The target was a DUF4399 domain-containing protein from the Bacteroidota/Chlorobiota group, and the sequence used may represent a single domain of it.

Target sequence: MKFVLPLLAAISLFSAACRQEASSPETPAAADTVRVYFITPVDGDTVRSPVTIQMGVEGVRLAPAGTMEEGTGHLHILIDTDFIAPGQVIPNDSLHRHYGTGAAEATLELPAGPHTLRLQLADGAHIALEGDAYRDEIQIVVVK

Starting minibinder, 74 residues: GDDDNEYYSAEEYVADILRYLMEMREQGSSRAKIREMFEKLRRYFGEQMPGADRKMFEDKFREFERRVFAAAAQ

Modelled complex:
């Protein structure tokens, strides 16, 4: 029965469809998509100081500052100040906080009132990376 | 800790940068590429670093230059 054999081949095609390239590659494809972002707080949150911040990264690995390795970087939190232009050193001061161990968690002492927090990934030399994928922005309100 | 929320020392910041430049050398980056990055970073710190920290970074950058570029004629 030749049609029975094609039916078994259709099962093989079903197995290929069950292999579902769309399903399996999604996890590896997540590694091709770069994203840095605030996990908490989120945009519009009201929080108390000290503010505990959790940050996420996708498609890039957090590494200590000073590391020269493709696909790595470390996080900076910018407080009430604009992003640093790509290719420039991110300042080291009270408004430009540096998480040079490769940390993804931070605690900030902030005065009460509205704040804009910006997340920016830099390479091991603290140079801002290019692209919207390497930055995020939220607005929060700090209460006593 | 080394990622203090309120303050990250200027010395630690410069040390990270110089470590990065040494890593470039160890990974086989060309001398010209390392010098280009070094000069860019030296200019940045010369323009942005407050006077109290200026001597510190100038001393560290001078030491790096002597160690890496003066000897690299070898």
């Amino acid at each position: 029965m030749k049609f029975v054999l094609p039916l078994l081949a259709a099962i093989s095609l079903f197995s290929a469809a069950c292999r579902q390239e769309a399903s399996s590659p999604e996890t590896p494809a997540a590694a091709d998509t770069v994203r840095v972002y605030f996990i908490t707080p989120v945009d519009g949150d009201t929080v108390r100081s000290p503010v505990t911040i959790q940050m996420g990264v996708e498609g890039v690995r957090l590494a200590p500052a000073g590391t020269m390795e493709e696909g790595t970087g470390h996080l900076h939190i910018l407080i009430d100040t604009d992003f640093i232009a790509p290719g420039q050193v991110i300042p080291n001061d009270s408004l430009h906080r540096h998480y040079g161990t490769g940390a993804a968690e931070a605690t900030l002492e902030l005065p009460a009132g509205p704040h804009t927090l910006r997340l920016q990934l830099a390479d091991g030399a603290h140079i801002a990376l290019e692209g919207d994928a390497y930055r995020d922005e939220i607005q929060i309100v700090v209460v006593k | 800790g080394d990622d203090d929320n309120e303050y990250y020392s200027a010395e630690e910041y410069v040390a990270d940068i110089l470590r990065y430049l040494m890593e470039m050398r160890e990974q086989g980056s060309s001398r010209a590429k390392i010098r280009e990055m070094f000069e860019k970073l030296r200019r940045y710190f010369g323009e942005q670093m407050p006077g109290a920290d200026r001597k510190m970074f100038e001393d560290k950058f001078r030491e790096f230059e002597r160690r890496v570029f003066a000897a690299a004629a070898q």

The site combined target strand residues, including Val89, Arg97, His98, Thr107 and His126, with loops around Met68, Asn92 and Ala125. The starting binder met it with an N-terminal loop and two helices. Each trial made replacements in the best design so far, the incumbent. All structures and binding effects described here, however plausible, were computed and not measured.

## Trial 1: N5K+Y8H+Y44I

With N5K+Y8H+Y44I in the binder, predicted affinity fell sharply. In the N-terminal loop, Lys5 lost the hydrogen bond from Asn5 to the backbone of target Thr107, while His8 kept a backbone bond to target Asn92 but stopped packing against it. Ile44, in helix 2, still met target Val89. The whole binder also shifted, so no single replacement could be blamed.

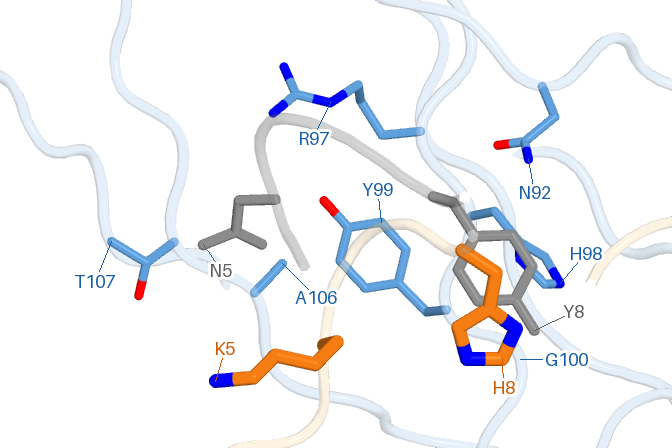
Y8H and N5K near target Asn92, His98 and Thr107, with old side chains in gray, new ones in orange and target residues in blue. Dashes in these pictures mark polar contacts in a single prediction; only those that persist from model to model count as bonds in the text.

## Trial 2: Q27M+Y44M

Modelled engagement of the target by the Q27M+Y44M variant waned. Gln27, in helix 1, had hydrogen-bonded to the backbone of target Met68, whereas methionine only lay against that residue. Met44 reached beyond target Val89 to Gln88 and Ile127, but binder Tyr13 and Ile17 lost packing, which may have outweighed that gain.

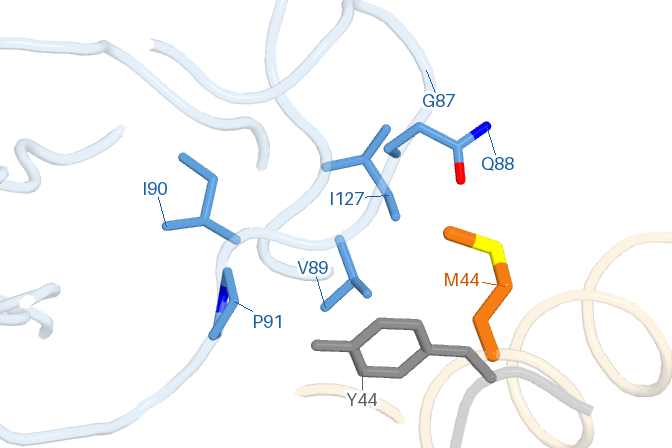
Y44M beside target Gln88, Val89 and Ile127.

## Trial 3: E6G+E23Q+S29I

Swapped into the incumbent, E6G+E23Q+S29I boosted predicted binding and was carried forward. Glu6 had only grazed target Arg97, whereas Gly6 formed a main-chain hydrogen bond with target His98, perhaps helped by glycine's flexibility. Binder Asp4 paired similarly with target Thr107.

In helix 1, Glu23 had simply rested against target Met68. Gln23, whose amide can donate hydrogen bonds, engaged the backbone of target Gly66 and Met68. In the following loop, Ile29 laid a hydrophobic side chain against that methionine, which serine had scarcely reached. Any of the three could have contributed.

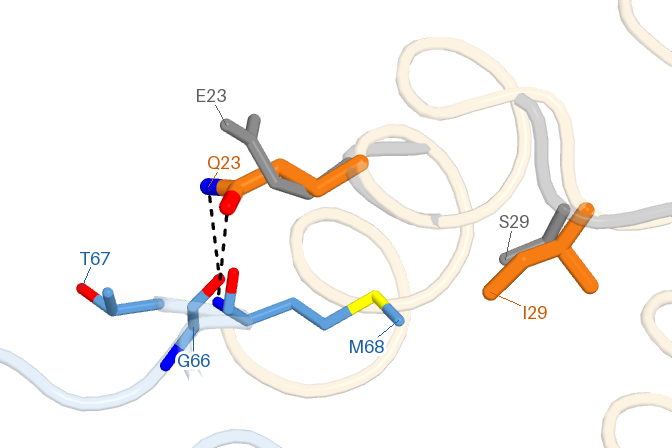
E23Q and S29I beside target Gly66, Thr67 and Met68.

## Trial 4: S9T+Y13W

In the S9T+Y13W variant, predicted recognition of the target was poorer. Loop position 9 remained marginal. In helix 1, Tyr13 had bonded to the backbone of target Ile90 and packed against His98. Tryptophan gave up both while gaining target Val89 and Pro91, suggesting that a larger ring without a hydroxyl fitted less well.

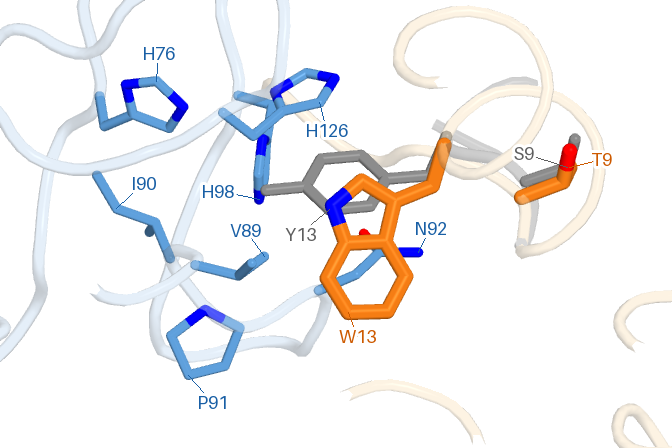
Y13W and S9T with target Ile90, Asn92, His98 and His126.

## Trial 5: D4Y+A10H

When the binder carried D4Y+A10H, its computed affinity held steady, and the incumbent stayed. Tyr4 preserved the loop's main-chain bond with target Thr107, an interaction that needs no particular side chain, and packed against Ala106. His10, in helix 1, bonded to the backbone of target Asn92, which alanine had hardly reached, without evident net benefit.

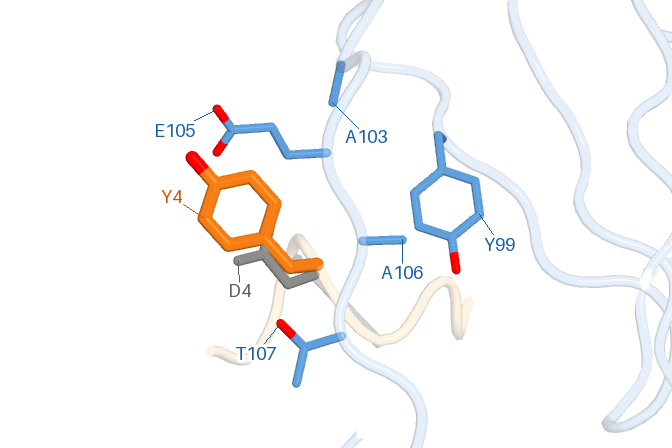
D4Y beside target Ala106 and Thr107.

## Trial 6: D16E+Q23M+Y44K

Predicted engagement by the D16E+Q23M+Y44K variant weakened greatly, and the binder could not be placed reliably. In the incumbent, Asp16 had bonded to target His126, Gln23 to the target backbone at Gly66 and Met68, and Tyr44 had covered target Val89. Removing the amide or putting a charge beside valine may have been costly, but there were no dependable new contacts to confirm this.

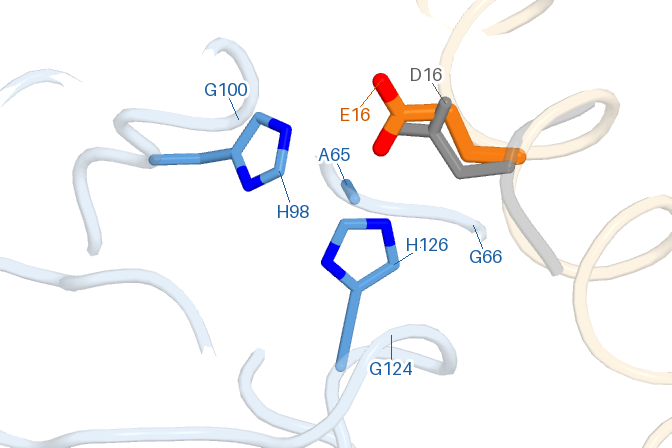
D16E, laid onto the earlier design's pose, near target Ala65, His98 and His126.

## Trial 7: Y13R+Q27N+I29V

Introducing Y13R+Q27N+I29V severely impaired predicted binding and left the binder's position uncertain. Arginine removed the aromatic ring that had lain against target Asn92, His98 and His126. The other replacements shortened side chains that had reached target Met68, so both regions may have suffered.

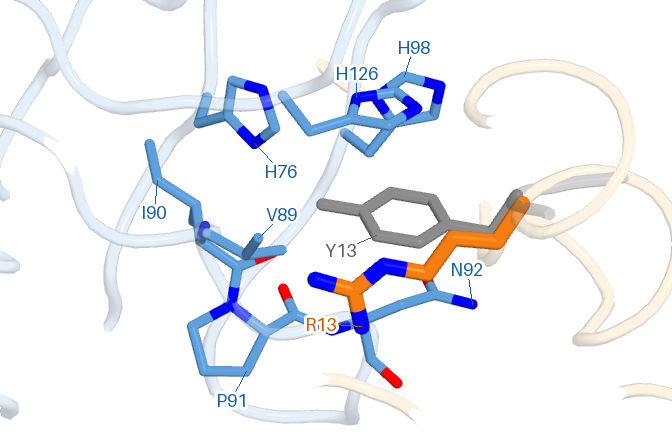
Y13R, laid onto the earlier design's pose, among target Ile90, Asn92, His98 and His126.

## Trial 8: Y7H+Y13F+M24E

In the Y7H+Y13F+M24E variant, modelled recognition was far poorer, with no trustworthy bound arrangement. Binder Tyr7 had been a peripheral loop residue. Phe13 lacked the hydroxyl for bonding to target Ile90, and Glu24 put a charge where Met24, in helix 1, had packed against target Met68. Either was a plausible cause.

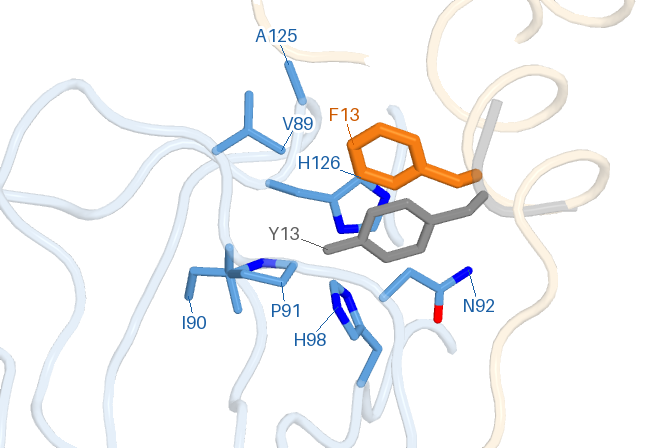
Y13F with target Ile90, Asn92, His98 and His126.

## Trial 9: Y13W+D16E

With Y13W+D16E, expected affinity dropped steeply and no convincing complex emerged. Both replacements enlarged helix 1 residues that had touched target His126. The loss exceeded that with Trp13 in trial 4, so the two larger side chains may have been hard to accommodate together.

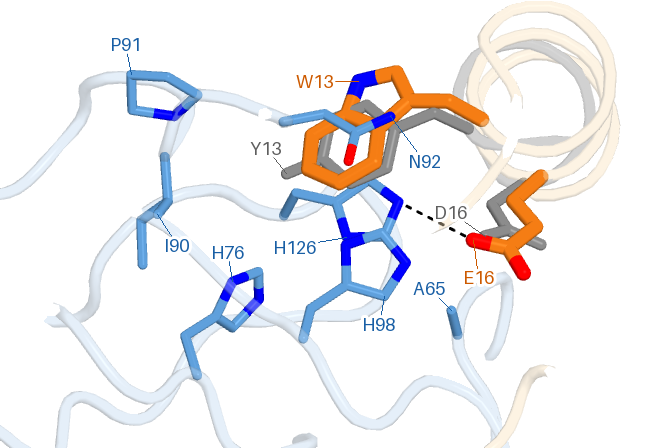
Y13W and D16E around target His98 and His126.

## Trial 10: N5L+Y44I

Computed engagement by the N5L+Y44I variant declined. In this incumbent, Asn5 bonded to target Arg97 through both backbone and side chain, and nonpolar leucine kept only the backbone bond. Ile44 maintained contact with target Val89, but binder Ile17 lost target Ala125 and His126. The missing polar bond and the altered packing could each have mattered.

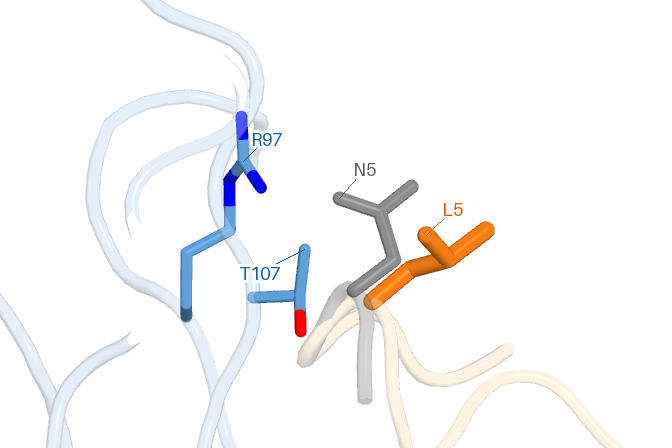
N5L near target Arg97 and Thr107.

## Trial 11: Y20S+Q27I

Placed in the incumbent, Y20S+Q27I left predicted binding about the same and was not kept. Tyr20, in helix 1, had spanned the target loops bearing Met68 and Ala125. Serine retained most of that contact and bonded to the backbone of target Gly124 and Ala125, possibly compensating for the ring. Ile27 exchanged a hydrogen bond to target Met68 for packing against Glu69.

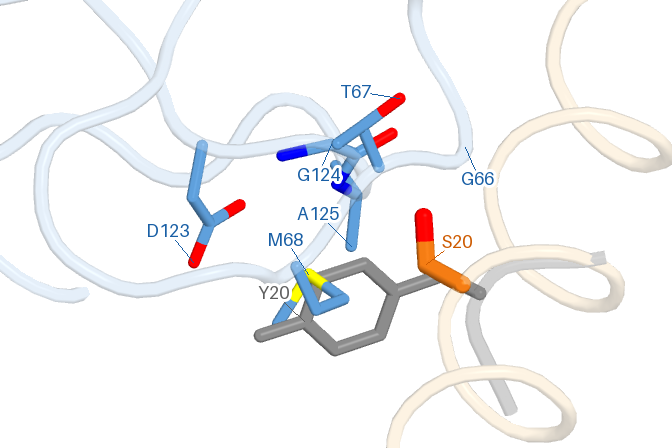
Y20S with target Gly66, Met68, Gly124 and Ala125.

## Trial 12: D16Y+R19Y+M24T

In the D16Y+R19Y+M24T variant, predicted recognition was much poorer, and no reliable binding mode was found. Along helix 1, Asp16 had bonded to target His126, Arg19 to the backbone of target Ala65, and Met24 had leaned on target Met68. Bulky rings may have disrupted the polar contacts, while threonine offered less hydrophobic reach.

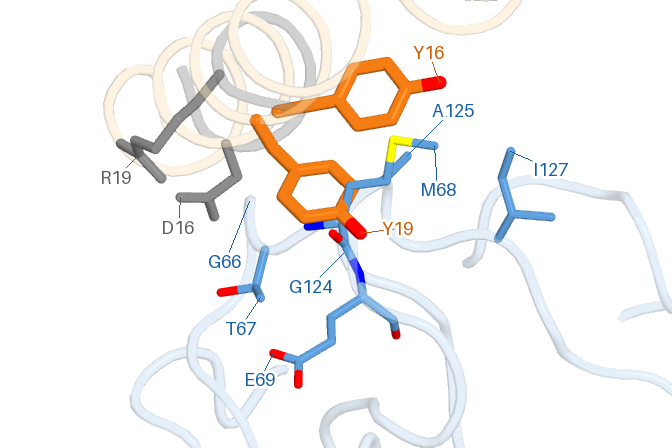
D16Y and R19Y, laid onto the earlier design's pose, with target Gly66, Met68 and Ala125.

## Trial 13: N5E+Y8I

When the binder carried N5E+Y8I, its predicted affinity rose, and the variant became the incumbent. Glu5 kept the backbone bond to target Arg97 and formed a salt bridge with it, which neutral asparagine could not. It also bonded to target Tyr99 and the Glu109 backbone and packed against Leu108, despite the nearby negative charge of Glu109.

Ile8 preserved the contacts with target Asn92 and His98 but lost tyrosine's bonds to Gly100 and Thr101, while binder Asp2 gained contact with target Tyr99 and Gly100. The salt bridge was an attractive explanation, although it was not tested alone.

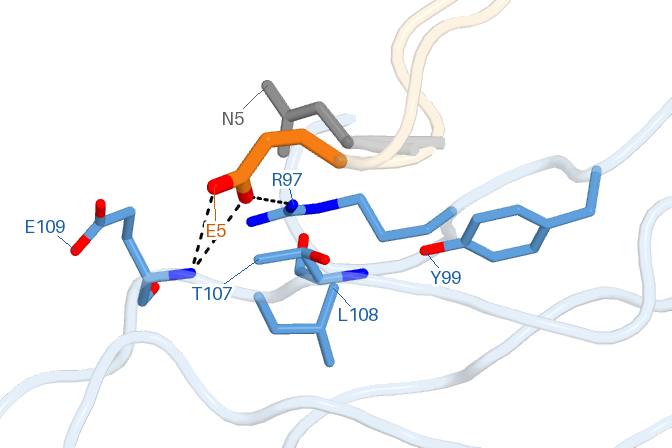
N5E among target Arg97, Tyr99, Leu108 and Glu109.

## Trial 14: E5K+G6W

Modelled engagement by the E5K+G6W variant fell markedly. Reversing the charge at position 5 abolished the salt bridge with target Arg97. Trp6 packed against target Asp93, Ser94, Arg97 and Tyr99, but the loop's main-chain bonds with target His98 and Thr107 disappeared. Added bulk apparently could not replace charge complementarity and backbone pairing.

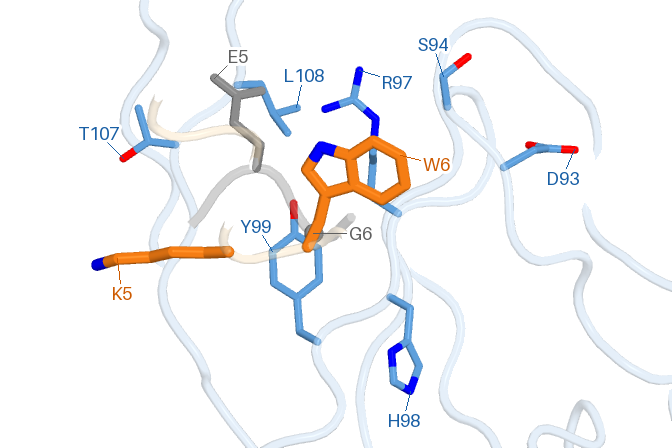
G6W and E5K near target Arg97, His98 and Tyr99.

## Trial 15: D16E+I17A

Swapped into the incumbent, D16E+I17A improved predicted binding and was carried forward. Glu16 retained aspartate's contacts with target Ala65 and His126, and its extra methylene brought target His98 within hydrogen-bonding reach. Neighbouring Ala17 kept contact with target Ala125 but no longer touched His126.

D16E had also appeared in the heavy predicted losses of trials 6 and 9, so its value seemed to depend on its companions. The smaller residue at 17 may have made room, or the other replacements in those trials may have done the damage.

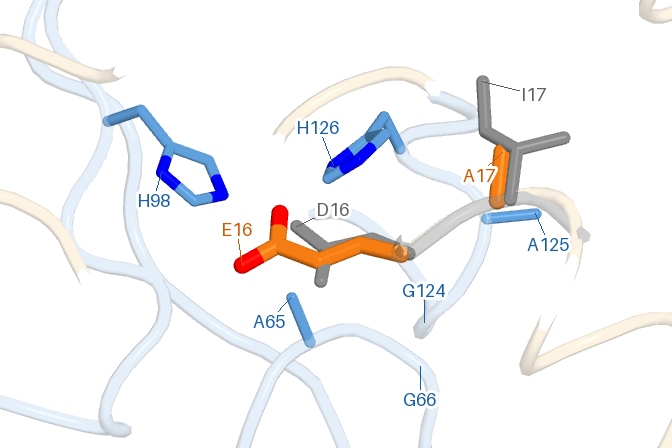
D16E and I17A with target Ala65, His98, Ala125 and His126.

## Trial 16: E16Y+Q27L

In the E16Y+Q27L variant, computed recognition was poorer. Tyr16 lay against target Ala65 and Gly66 without glutamate's bonds to His98 and His126. Leu27 could not reproduce glutamine's bond to the backbone of target Met68, and binder Asp2 also lost contacts. The loss of polar interactions probably accounted for the decline.

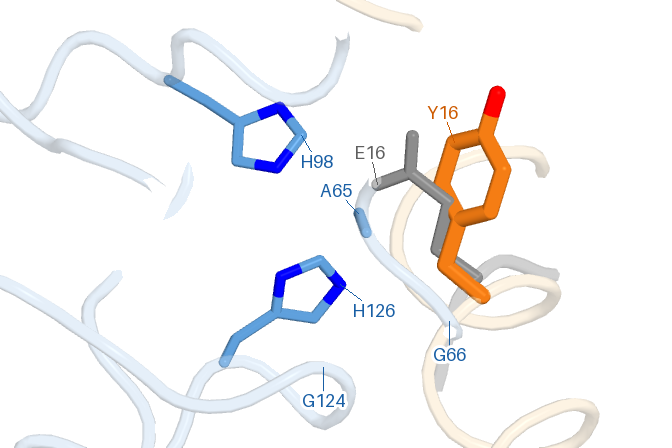
E16Y near target Ala65, Gly66, His98 and His126.

## Trial 17: Y7Q+Y44T

With Y7Q+Y44T, expected affinity was essentially unchanged, and the incumbent was retained. Gln7 still lay against target Arg97 but lost tyrosine's hydrogen bond to it. Thr44 kept the packing against target Gln88 and Val89 and added hydrogen bonds to both, so gains and losses may have cancelled.

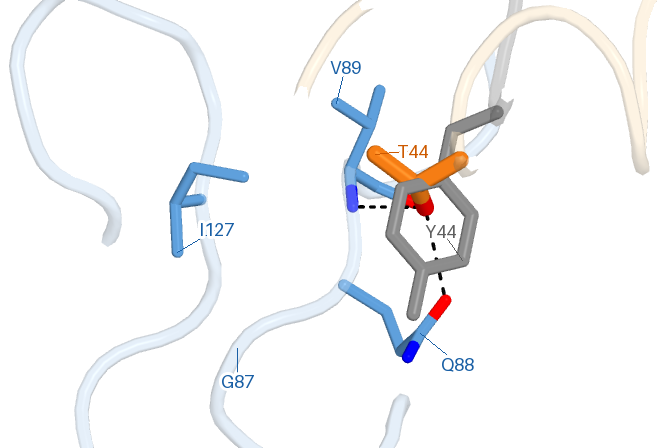
Y44T beside target Gln88 and Val89.

## Trial 18: A10Q+Y44F+Q48H

Predicted engagement by the A10Q+Y44F+Q48H variant persisted at about the same level, and it was not adopted. Gln10 added hydrogen bonds to target Asn92, whereas His48, in helix 2, lost glutamine's contacts with target Val89 and Pro91. Phe44 packed as tyrosine had, suggesting that the hydroxyl was dispensable there.

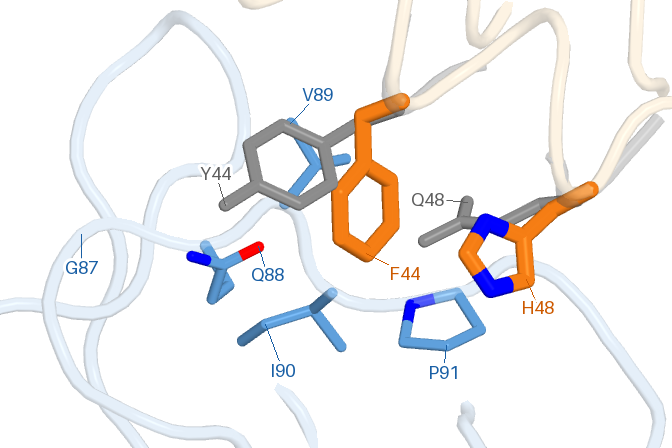
Y44F and Q48H with target Gln88, Val89 and Pro91.

## Trial 19: D3A+D4N

Introducing D3A+D4N did not appreciably alter modelled binding, and the incumbent stood. Asp3 had only brushed target Tyr99, and alanine made no lasting contact. Asn4 preserved the main-chain pairing with target Thr107 and added a bond to the Glu105 backbone, while binder Asp2 lost contacts with target His98 and Tyr99.

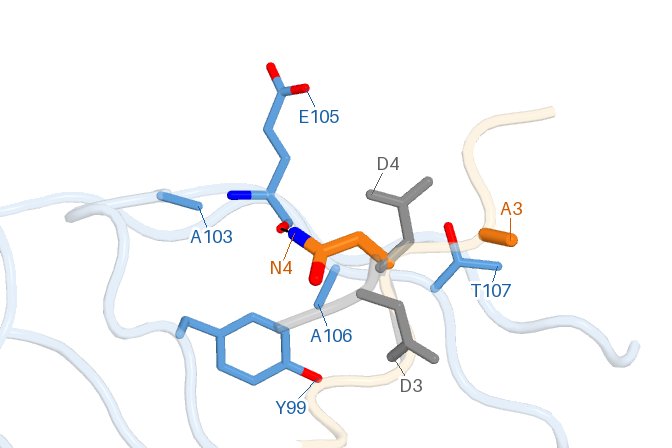
D4N and D3A near target Tyr99, Glu105 and Thr107.

## The resulting design

The best design was that of trial 15, which carried N5E+E6G+Y8I+D16E+I17A+E23Q+S29I. It was predicted to bind far better than the starting design, and its interface was modelled with confidence.

Final sequence: GDDDEGYISAEEYVAEALRYLMQMREQGISRAKIREMFEKLRRYFGEQMPGADRKMFEDKFREFERRVFAAAAQ

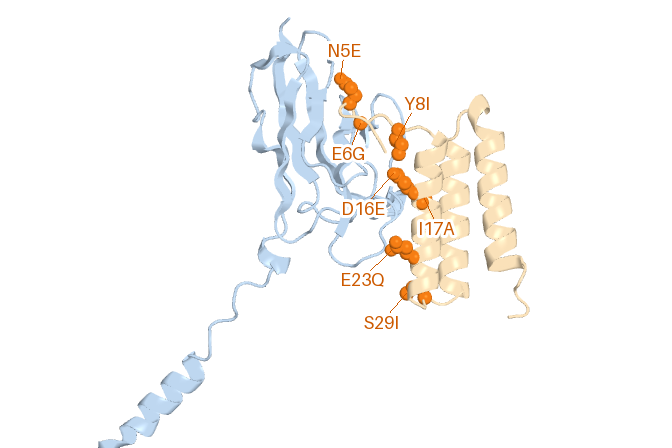
The final complex, with the target in pale blue, the binder in pale orange and side chains that differ from the start as orange spheres.

Because replacements were always tested in groups, the preferences of individual positions remained inferences. In the binder's N-terminal loop, the predictions favored backbone pairing with target His98 and Thr107, glycine at position 6 and an acidic residue at 5 facing target Arg97. In helix 1, they favored Tyr13, with its ring against the target histidines and its hydroxyl at the Ile90 backbone, and a carboxylate at 16, best as glutamate beside a small Ala17. Around target Met68, they favored a hydrogen-bond donor at binder position 23 and hydrophobic side chains at 24 and 29.

Binder positions 3, 4, 7 and 10 tolerated change, as did 20 and 27 when replaced together by serine and isoleucine, and position 44 accepted tyrosine, phenylalanine or threonine. The predictions argued for avoiding lysine or leucine at 5, bulk at 6, tryptophan, phenylalanine or arginine at 13, tyrosine at 16, polar residues at 24, and isoleucine, methionine or lysine at 44.